A binder at this site faces acidic side chains, exposed backbone and nonpolar groups lying close together. Covering such a surface displaces water, and buried polar groups need new partners. The target is a WD40 repeat domain-containing protein from Pseudomonadota, possibly just one domain of it, and the binder is a 117-residue nanobody. All structures and binding effects described here are computed predictions, not measurements.

Target sequence: AQPTAALFDRTSAVFTLGDGSIRFEGGERTDAHDGAILCAAVHPSGDGVVTGGDDGRLVWSRRGAEPAVLAEAKAQWIDAVDAAPASGLIAFSWGRTLSVIDTADTG

Starting nanobody: QVQLQESGGGLVQPGGSLRLSCAASGSTFSLFPMGWYRQAPGKQRELVAAIGTKGRTNYADSVKGRFTISRDNAKNTVYLQMNSLKPEDTAVYYCTARSILYRGTYWGQGTQVTVSS

Here is the predicted structure of the unmutated complex.
């Protein structure tokens, strides 16, 4: 699959691919989404990336781990995401709703 | 750049069907997740259906089971088959191509669908 974007986490380059997967520099690849990736940001920890897709999922992908679904919206896309490393927050949008995850509140 | 041209809209009775087409030009079609949005007068634009580069589809709940999105990469065309149409489906329908690489959404000019007796 062809790269559609590139980001740098603390470790290295991370690529989003046209098939909804994530590839890490060094070749590791994970299937983050069953659909198109619409947005991406570096996770607040600096480890990996957070992506939103038209599958309605907000997903954290990092080296050596299975993708973690951080949020899932019925019948809505996750079409914007940004992160605040200093506060550990992830902001994202779905439909007409804005949401925030505090990554320090792992519940 | 990507240029998108919709066709196939029109006036149809409730319960009828239409097939929308969207021809893409100016860039490699297979690189873009594609979609259809619609906007009724006085309302916000809403997603109808999307199709990824691997052909995975997603639908708004309001159209699931009635509408089918498909793509033909050889013809650089995305389709929306709309069955069992209701007056609530009346809107301008926009073809879209989304690319995180180009930081935006490309929009067609729209095609009107009117469902009325």
């Amino acid at each position: 699959a062809q790269p559609t974007a590139a980001l740098f986490d603390r470790t290295s380059a991370v690529f989003t691919l046209g098939d909804g997967s994530i590839r890490f520099e060094g070749g590791e690849r994970t299937d983050a989404h069953d659909g198109a990736i619409l947005c991406a940001a570096v996770h607040p920890s600096g480890d990996g990336v957070v992506t939103g897709g038209d599958d309605g999922r907000l997903v954290w992908s990092r080296r050596g781990a299975e993708p973690a679904v951080l949020a899932e919206a019925k019948a809505q896309w996750i079409d914007a995401v940004d992160a605040a490393p200093a506060s550990g927050l992830i902001a994202f949008s779905w439909g007409r709703t804005l949401s925030v995850i505090d990554t320090a509140d792992t519940g | 750049q990507v240029q998108l041209q919709e066709s196939g809209g029109g006036l149809v009775q409730p319960g009828g069907s239409l097939r929308l087409s969207c021809a893409a030009s100016g860039s490699t079609f297979s690189l873009f997740p594609m979609g259809w949005y619609r906007q009724a007068p006085g309302k916000q634009r809403e997603l109808v259906a999307a199709i990824g580069t691997k052909g995975r589809t997603n639908y708004a709940d309001s159209v699931k089971g009635r509408f089918t999105i498909s793509r033909d990469n050889a013809k650089n065309t995305v389709y929306l088959q709309m069955n069992s149409l209701k007056p609530e489906d009346t809107a301008v329908y926009y073809c879209t191509a989304r690319s995180i690489l180009y930081r935006g959404t490309y929009w067609g000019q729209g095609t009107q669908v009117t469902v009325s007796s």

Numbering is sequential along each chain, with no antibody scheme applied. Each design is built on, and compared with, the best so far, called the working design.

## Design 1: position 98

Nanobody Arg98, in CDR3, lies against target Leu38 and hydrogen-bonds to the backbone of Asp79. What does R98Y do?

Result: The design ranks lower, so Arg98 stays. No reliable binding arrangement emerges. Tyrosine probably cannot reproduce the reach and positive charge of arginine beside an acidic residue.

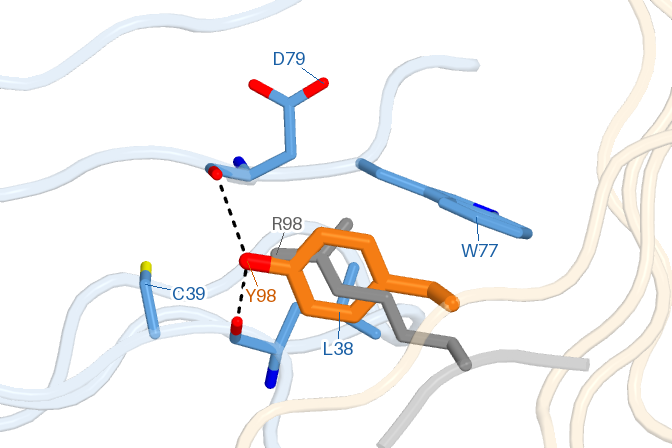
R98Y near target Leu38, Trp77 and Asp79, with the old side chain gray, the new one orange and target residues blue. Each close-up shows one of several predicted models, with close polar atoms joined by dashes; the text follows the consensus of the predictions, so the two can differ.

## Design 2: position 31

In CDR1, nanobody Leu31 only grazes target Gln2. How does L31H fare?

Result: It is predicted to be tolerated, with about the same rank, and is not adopted. The nanobody docks differently, with His31 brushing target Asp19. Neither side chain seems to contribute much.

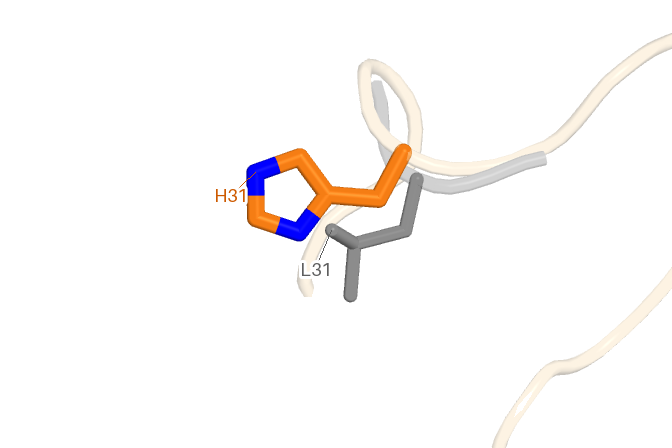
L31H with the two models overlaid and no target residue close enough to draw.

## Design 3: position 58

Nanobody Asn58, in CDR2, makes marginal contact with target Trp77. What follows from N58Y?

Result: The mutation is expected to help and enters the working design. Tyr58 rests against target Ala75, Gln76 and Trp77 and hydrogen-bonds to the Asp54 backbone. Nanobody Lys54 gains a salt bridge to target Asp34 and Arg56 a hydrogen bond to the Asp55 backbone, while Arg98 stops packing against Leu38. The ring likely covers surface that asparagine cannot reach.

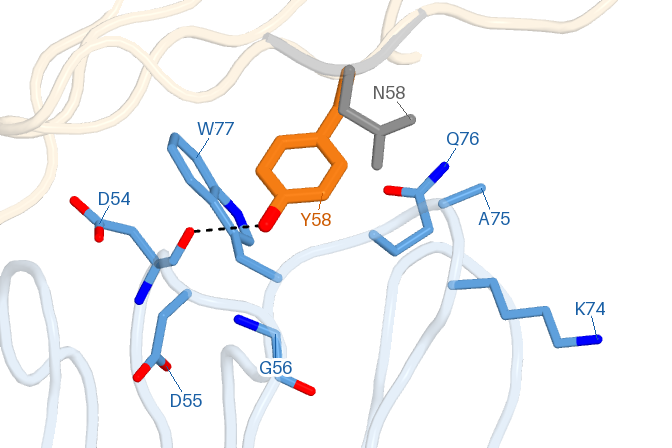
N58Y beside target Asp54, Ala75, Gln76 and Trp77, with the two models overlaid.

## Design 4: positions 31 and 98

Nanobody Leu31 now touches target Gly18, while Arg98 contacts Trp77 and holds Asp79 through a salt bridge and a backbone hydrogen bond. What is the effect of L31R/R98N?

Result: This design ranks far lower and is dropped. Its placement on the target is uncertain. Short, neutral asparagine cannot form the salt bridge, a plausible cause, although Arg31 may share the blame.

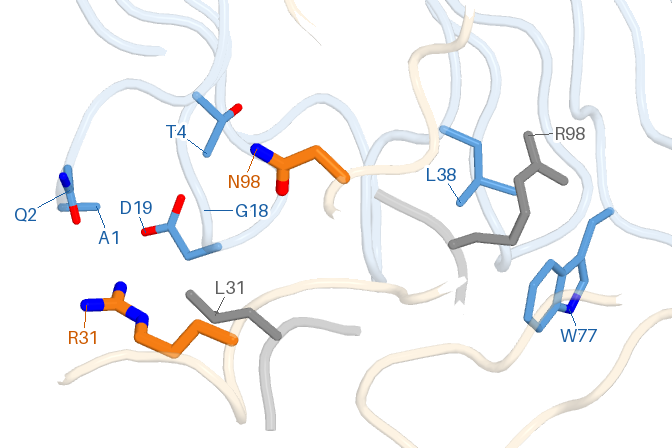
L31R/R98N with target Gly18, Asp19, Leu38 and Trp77.

## Design 5: position 33

Nanobody Pro33, in CDR1, nestles among target Ala36, Leu38, Asp54 and Trp77. How does P33D compare?

Result: It is predicted to be very damaging, and Pro33 stays. The model finds no dependable pose. A carboxylate here would presumably be buried among nonpolar groups and repelled by target Asp54.

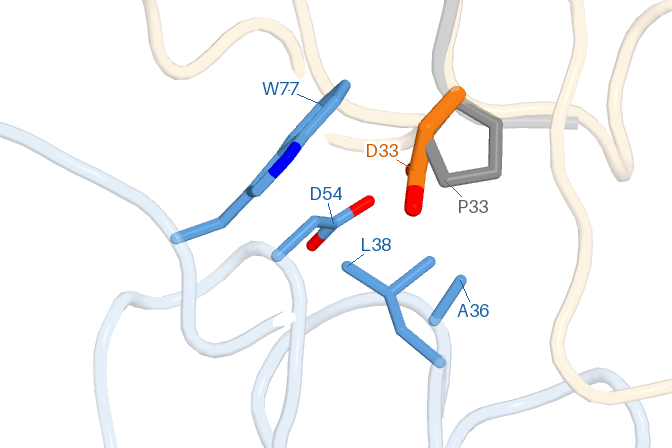
P33D laid onto the earlier pose, with target Ala36, Leu38, Asp54 and Trp77.

## Design 6: position 58

Nanobody Tyr58 covers target Ala75 through Trp77 and hydrogen-bonds to the Asp54 backbone. What happens with Y58R?

Result: The mutation is expected to hurt, so tyrosine remains. The docking becomes uncertain. Despite the nearby acidic residues, a flexible, charged side chain seems to suit this patch less well than a ring.

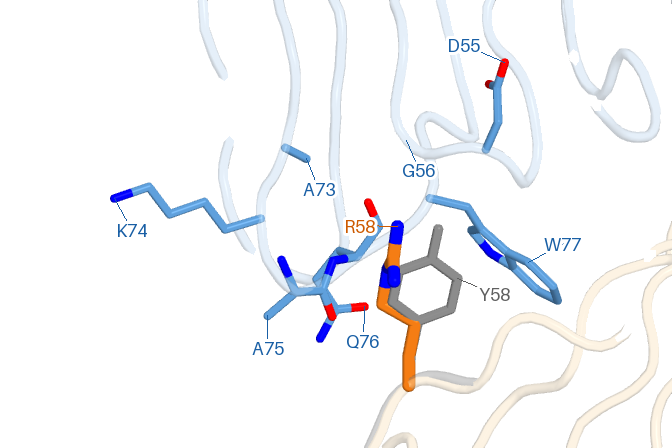
Y58R laid onto the earlier pose, near target Asp55, Ala75, Gln76 and Trp77.

## Design 7: positions 32 and 100

Nanobody Phe32, in CDR1, has no consistent target contact, while Ile100, in CDR3, sits against target Ala5, Ile37, Leu38 and Cys39. Where does F32Y/I100F rank?

Result: It ranks higher, and both mutations join the working design. Phe100 keeps those contacts and reaches target Ala40, while Tyr32 has no lasting contact. Nanobody Arg56 gains a salt bridge to target Glu72, and Arg103 a hydrogen bond to the Thr4 backbone. Fuller coverage of a hydrophobic patch is a plausible explanation, but neither mutation is tested alone.

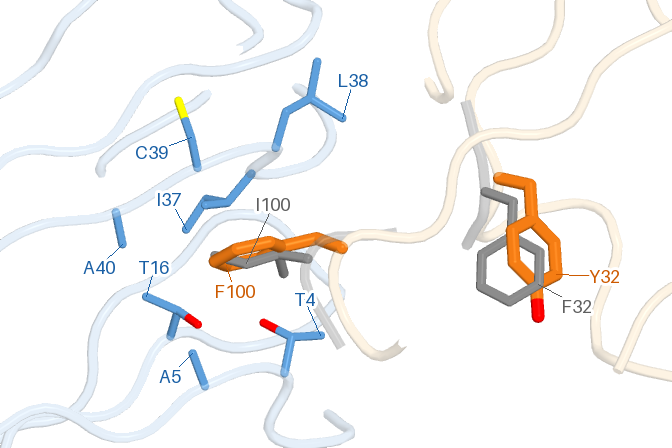
F32Y/I100F with target Ala5, Ile37, Leu38, Cys39 and Ala40.

## Design 8: position 101

Nanobody Leu101, in CDR3, leans on target Thr4. What does L101F bring?

Result: The design ranks lower, and Leu101 is kept. Phe101 still touches Thr4, but nanobody Arg103 loses its hydrogen bond to that residue's backbone. The ring may disturb the loop without finding additional partners.

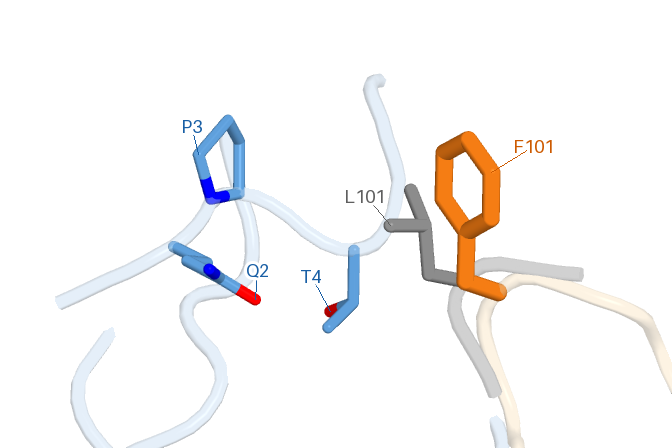
L101F beside target Gln2, Pro3 and Thr4.

## Design 9: position 51

Nanobody Ile51, in CDR2, scarcely reaches target Trp77. How does I51W fare?

Result: It is expected to hurt greatly and is discarded. Trp51 is just as peripheral. Nanobody Arg56 leaves target Asp55 and Glu72 for Asp34, and Tyr58 loses a hydrogen bond to the Gly56 backbone. Position 51 usually faces into a nanobody, so the added bulk may distort CDR2.

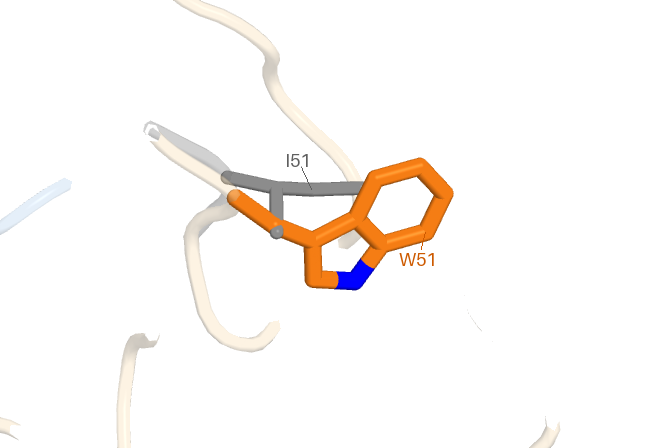
I51W, with no target residue close enough to draw.

## Design 10: positions 51 and 98

Nanobody Ile51 skims target Trp77, while Arg98 lies against Leu38 and hydrogen-bonds to the backbones of Leu38 and Asp79. What comes of I51V/R98Y?

Result: The pair ranks far lower, and neither mutation is kept. Val51 remains marginal, and Tyr98 retains the Leu38 interactions but loses Asp79. That loss fits the earlier result for R98Y, though valine may add to the cost.

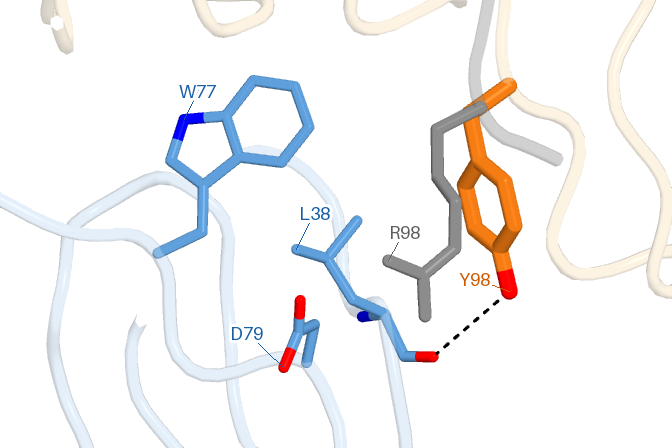
R98Y with target Leu38, Trp77 and Asp79.

## Design 11: positions 52 and 53

In CDR2, nanobody Gly52 lightly touches target Asp54 and Trp77. Thr53 hydrogen-bonds to the target's Ala36 backbone and to Asp54, using its own backbone as well. What does G52M/T53S do?

Result: The combination is predicted to be highly damaging and is set aside. Ser53 preserves the hydrogen bonds, Met52 presses on Asp54 and Trp77, and nanobody Leu47 reaches Trp77. However, nanobody Pro33 loses target Ala36, and Tyr58 loses its bonds to the Asp54 and Gly56 backbones. Methionine may wedge the surfaces apart, although its effect cannot be separated from serine's.

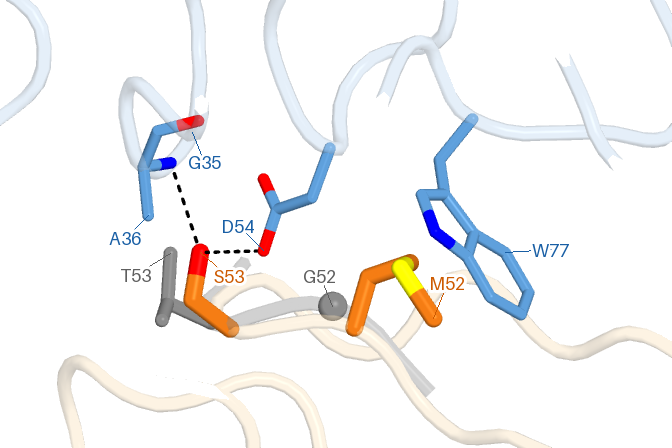
G52M/T53S near target Gly35, Ala36, Asp54 and Trp77.

## Design 12: position 58

Nanobody Tyr58 spans target Lys74 through Trp77 and hydrogen-bonds to the Asp54 and Gly56 backbones. How does Y58F, which removes the hydroxyl, compare?

Result: The rank is essentially unchanged, and the working design keeps tyrosine. Phe58 loses the hydrogen bonds but covers the same stretch and also rests on Gly56. The ring therefore seems to supply most of the benefit.

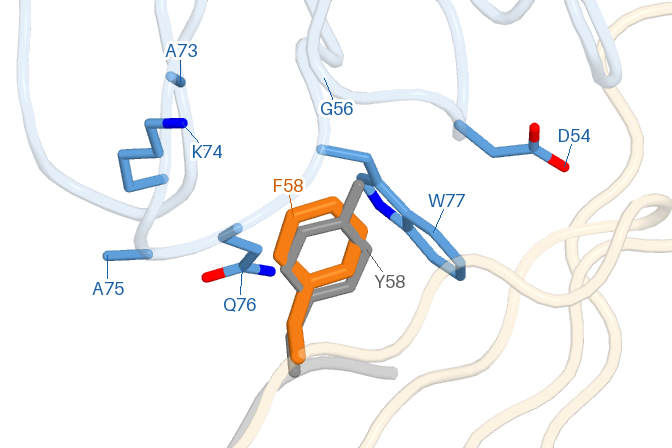
Y58F with target Asp54, Gly56 and Lys74 through Trp77.

## Design 13: positions 101 and 103

In CDR3, nanobody Leu101 contacts target Thr4, and Arg103 hydrogen-bonds to the Thr4 backbone. What follows from L101T/R103L?

Result: This design ranks much lower and goes no further. Thr101 only brushes Thr4, and Leu103 has no persistent contact. The link from nanobody Arg56 to target Glu72 disappears, as does the hydrogen bond from Tyr58 to Gly56. Together, the mutations probably loosen the hold on the target's N-terminal segment.

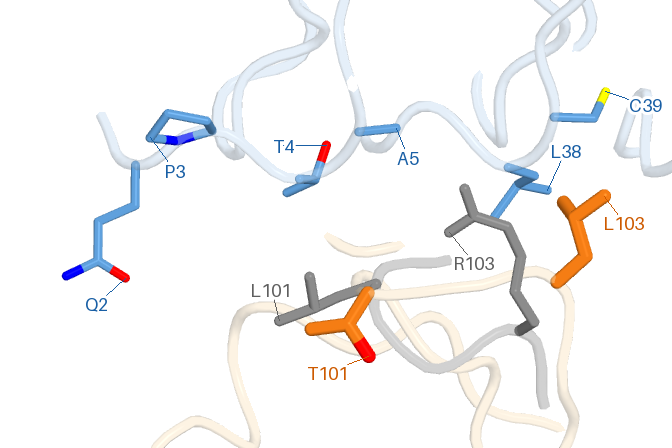
L101T/R103L near target Gln2, Pro3, Thr4 and Ala5.

## Design 14: position 103

Nanobody Arg103 hydrogen-bonds to the backbone of target Thr4. What is the effect of R103V alone?

Result: It is expected to hurt, so Arg103 stays. Val103 makes no consistent contact, and nanobody Leu101 slips off Thr4. Arg56 again loses target Glu72, and Tyr58 its bond to Gly56. A short nonpolar side chain apparently cannot replace arginine's long polar reach.

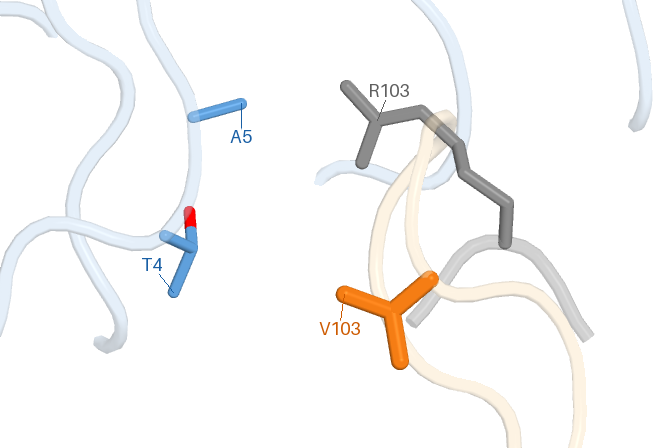
R103V beside target Thr4 and Ala5.

## Design 15: positions 100 and 103

Nanobody Phe100 covers target Ala5 and Ile37 through Ala40, while Arg103 reaches the Thr4 backbone. Where does F100S/R103V rank?

Result: It ranks far lower and is not retained. Ser100 merely grazes Thr4, and Val103 has no stable partner. Nanobody Tyr102 picks up target Ala5, while Arg56 loses Glu72. The drop exceeds that for R103V alone, suggesting that leaving the hydrophobic patch uncovered carries its own cost.

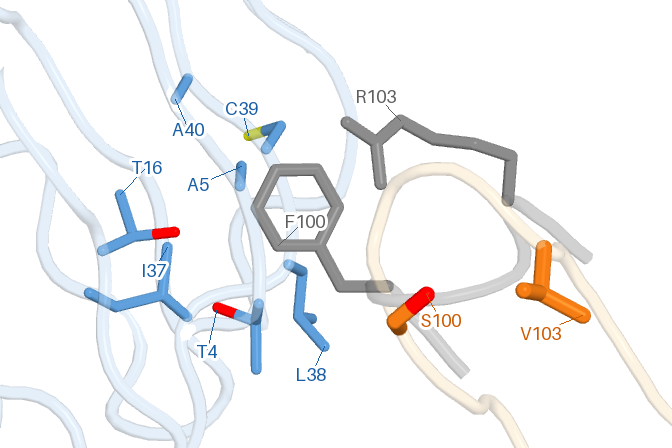
F100S/R103V with target Thr4, Ala5 and Ile37 through Ala40.

## Design 16: position 53

Nanobody Thr53 hydrogen-bonds to target Asp54 and the Ala36 backbone. What happens with T53R?

Result: A large penalty is predicted, and threonine is kept. No convincing complex emerges. Arginine could complement the aspartate's charge, but it is probably too long for a place where a small hydroxyl-bearing residue fits closely.

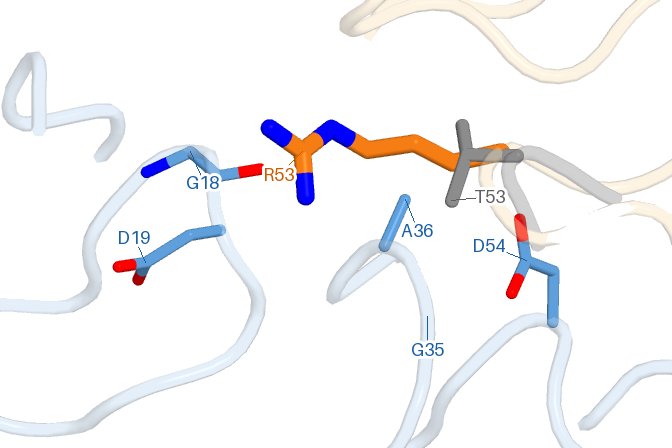
T53R near target Asp19, Gly35, Ala36 and Asp54.

## Design 17: position 33

Nanobody Pro33 now contacts target Ala36, Asp54 and Trp77. How does P33L fare?

Result: It is predicted to be advantageous and becomes part of the working design. Leu33 packs against Trp77 alone. Nanobody Leu31 settles on target Gly18 and framework Leu47 on Trp77, while Arg56 trades its Glu72 salt bridge for a hydrogen bond to the Lys74 backbone. Leucine may seat the tryptophan better or relax the loop, but its own contacts do not explain the gain.

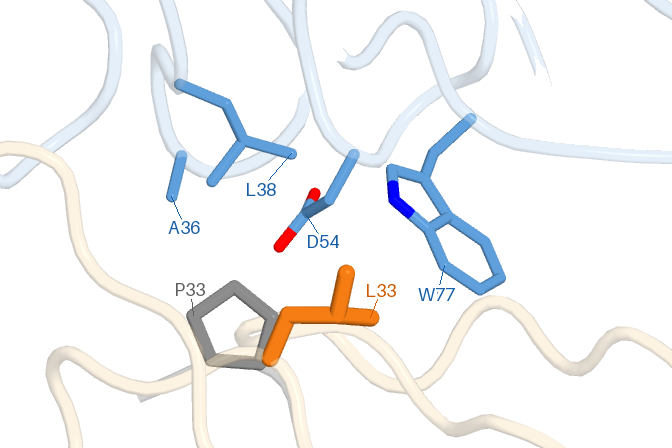
P33L among target Ala36, Leu38, Asp54 and Trp77.

## Design 18: position 33

Nanobody Leu33 rests on target Trp77. What does L33Y do?

Result: The design ranks far lower, so Leu33 remains. Its binding arrangement cannot be placed reliably. Given the results for proline, aspartate and leucine, this space seems to suit a nonpolar side chain of moderate size.

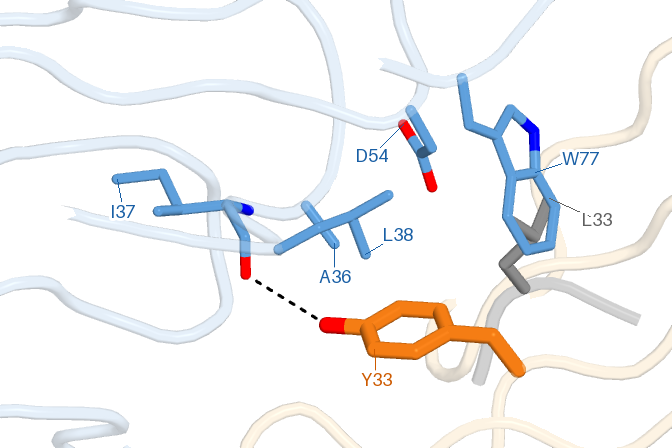
L33Y near target Ala36, Ile37, Leu38, Asp54 and Trp77.

## The final design

The best design overall is design 17, carrying F32Y/P33L/N58Y/I100F. It ranks far higher than the starting nanobody, and its interface is predicted with moderate confidence.

Final nanobody: QVQLQESGGGLVQPGGSLRLSCAASGSTFSLYLMGWYRQAPGKQRELVAAIGTKGRTYYADSVKGRFTISRDNAKNTVYLQMNSLKPEDTAVYYCTARSFLYRGTYWGQGTQVTVSS

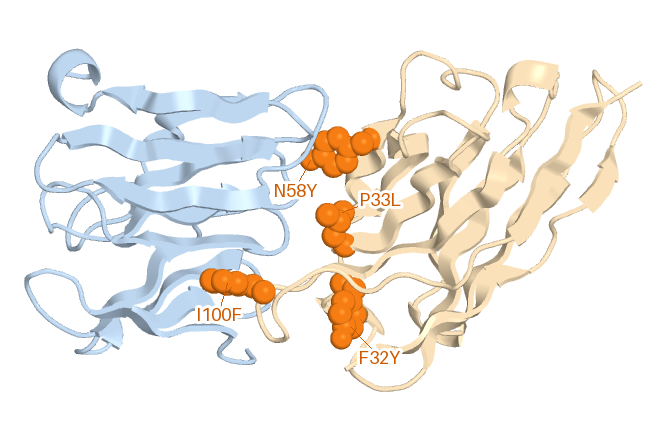
The whole final complex, with the target pale blue, the nanobody pale orange and side chains that differ from the start as orange spheres.

## What this target wants

The predictions favor nonpolar cover in two places. Target Trp77 is surrounded by nanobody Leu33, Leu47, Ala50 and Tyr58, with a medium aliphatic residue preferred at 33 and an aromatic ring, tyrosine or phenylalanine, at 58. Target Ala5 and Ile37 through Ala40 suit a large hydrophobic residue at nanobody position 100, with Leu101 alongside on Gln2 and Thr4.

Among polar residues, the predictions favor nanobody Arg98 facing target Asp79 and the Leu38 backbone, and compact Thr53 facing Asp54 and Ala36. Nanobody Lys54 pairs with target Asp34 and Arg56 with the Asp55 and Lys74 backbones, though neither is varied. Arginine is also preferred to valine at 103, although its Thr4 bond is absent from the final model.

The predictions argue against aspartate or tyrosine at nanobody position 33, tryptophan at 51, tyrosine at 98 and phenylalanine at 101, and, less certainly, against enlarging Gly52. They also disfavor arginine at 53 and 58: even on this acidic surface, positive charge appears useful only where the side chain fits.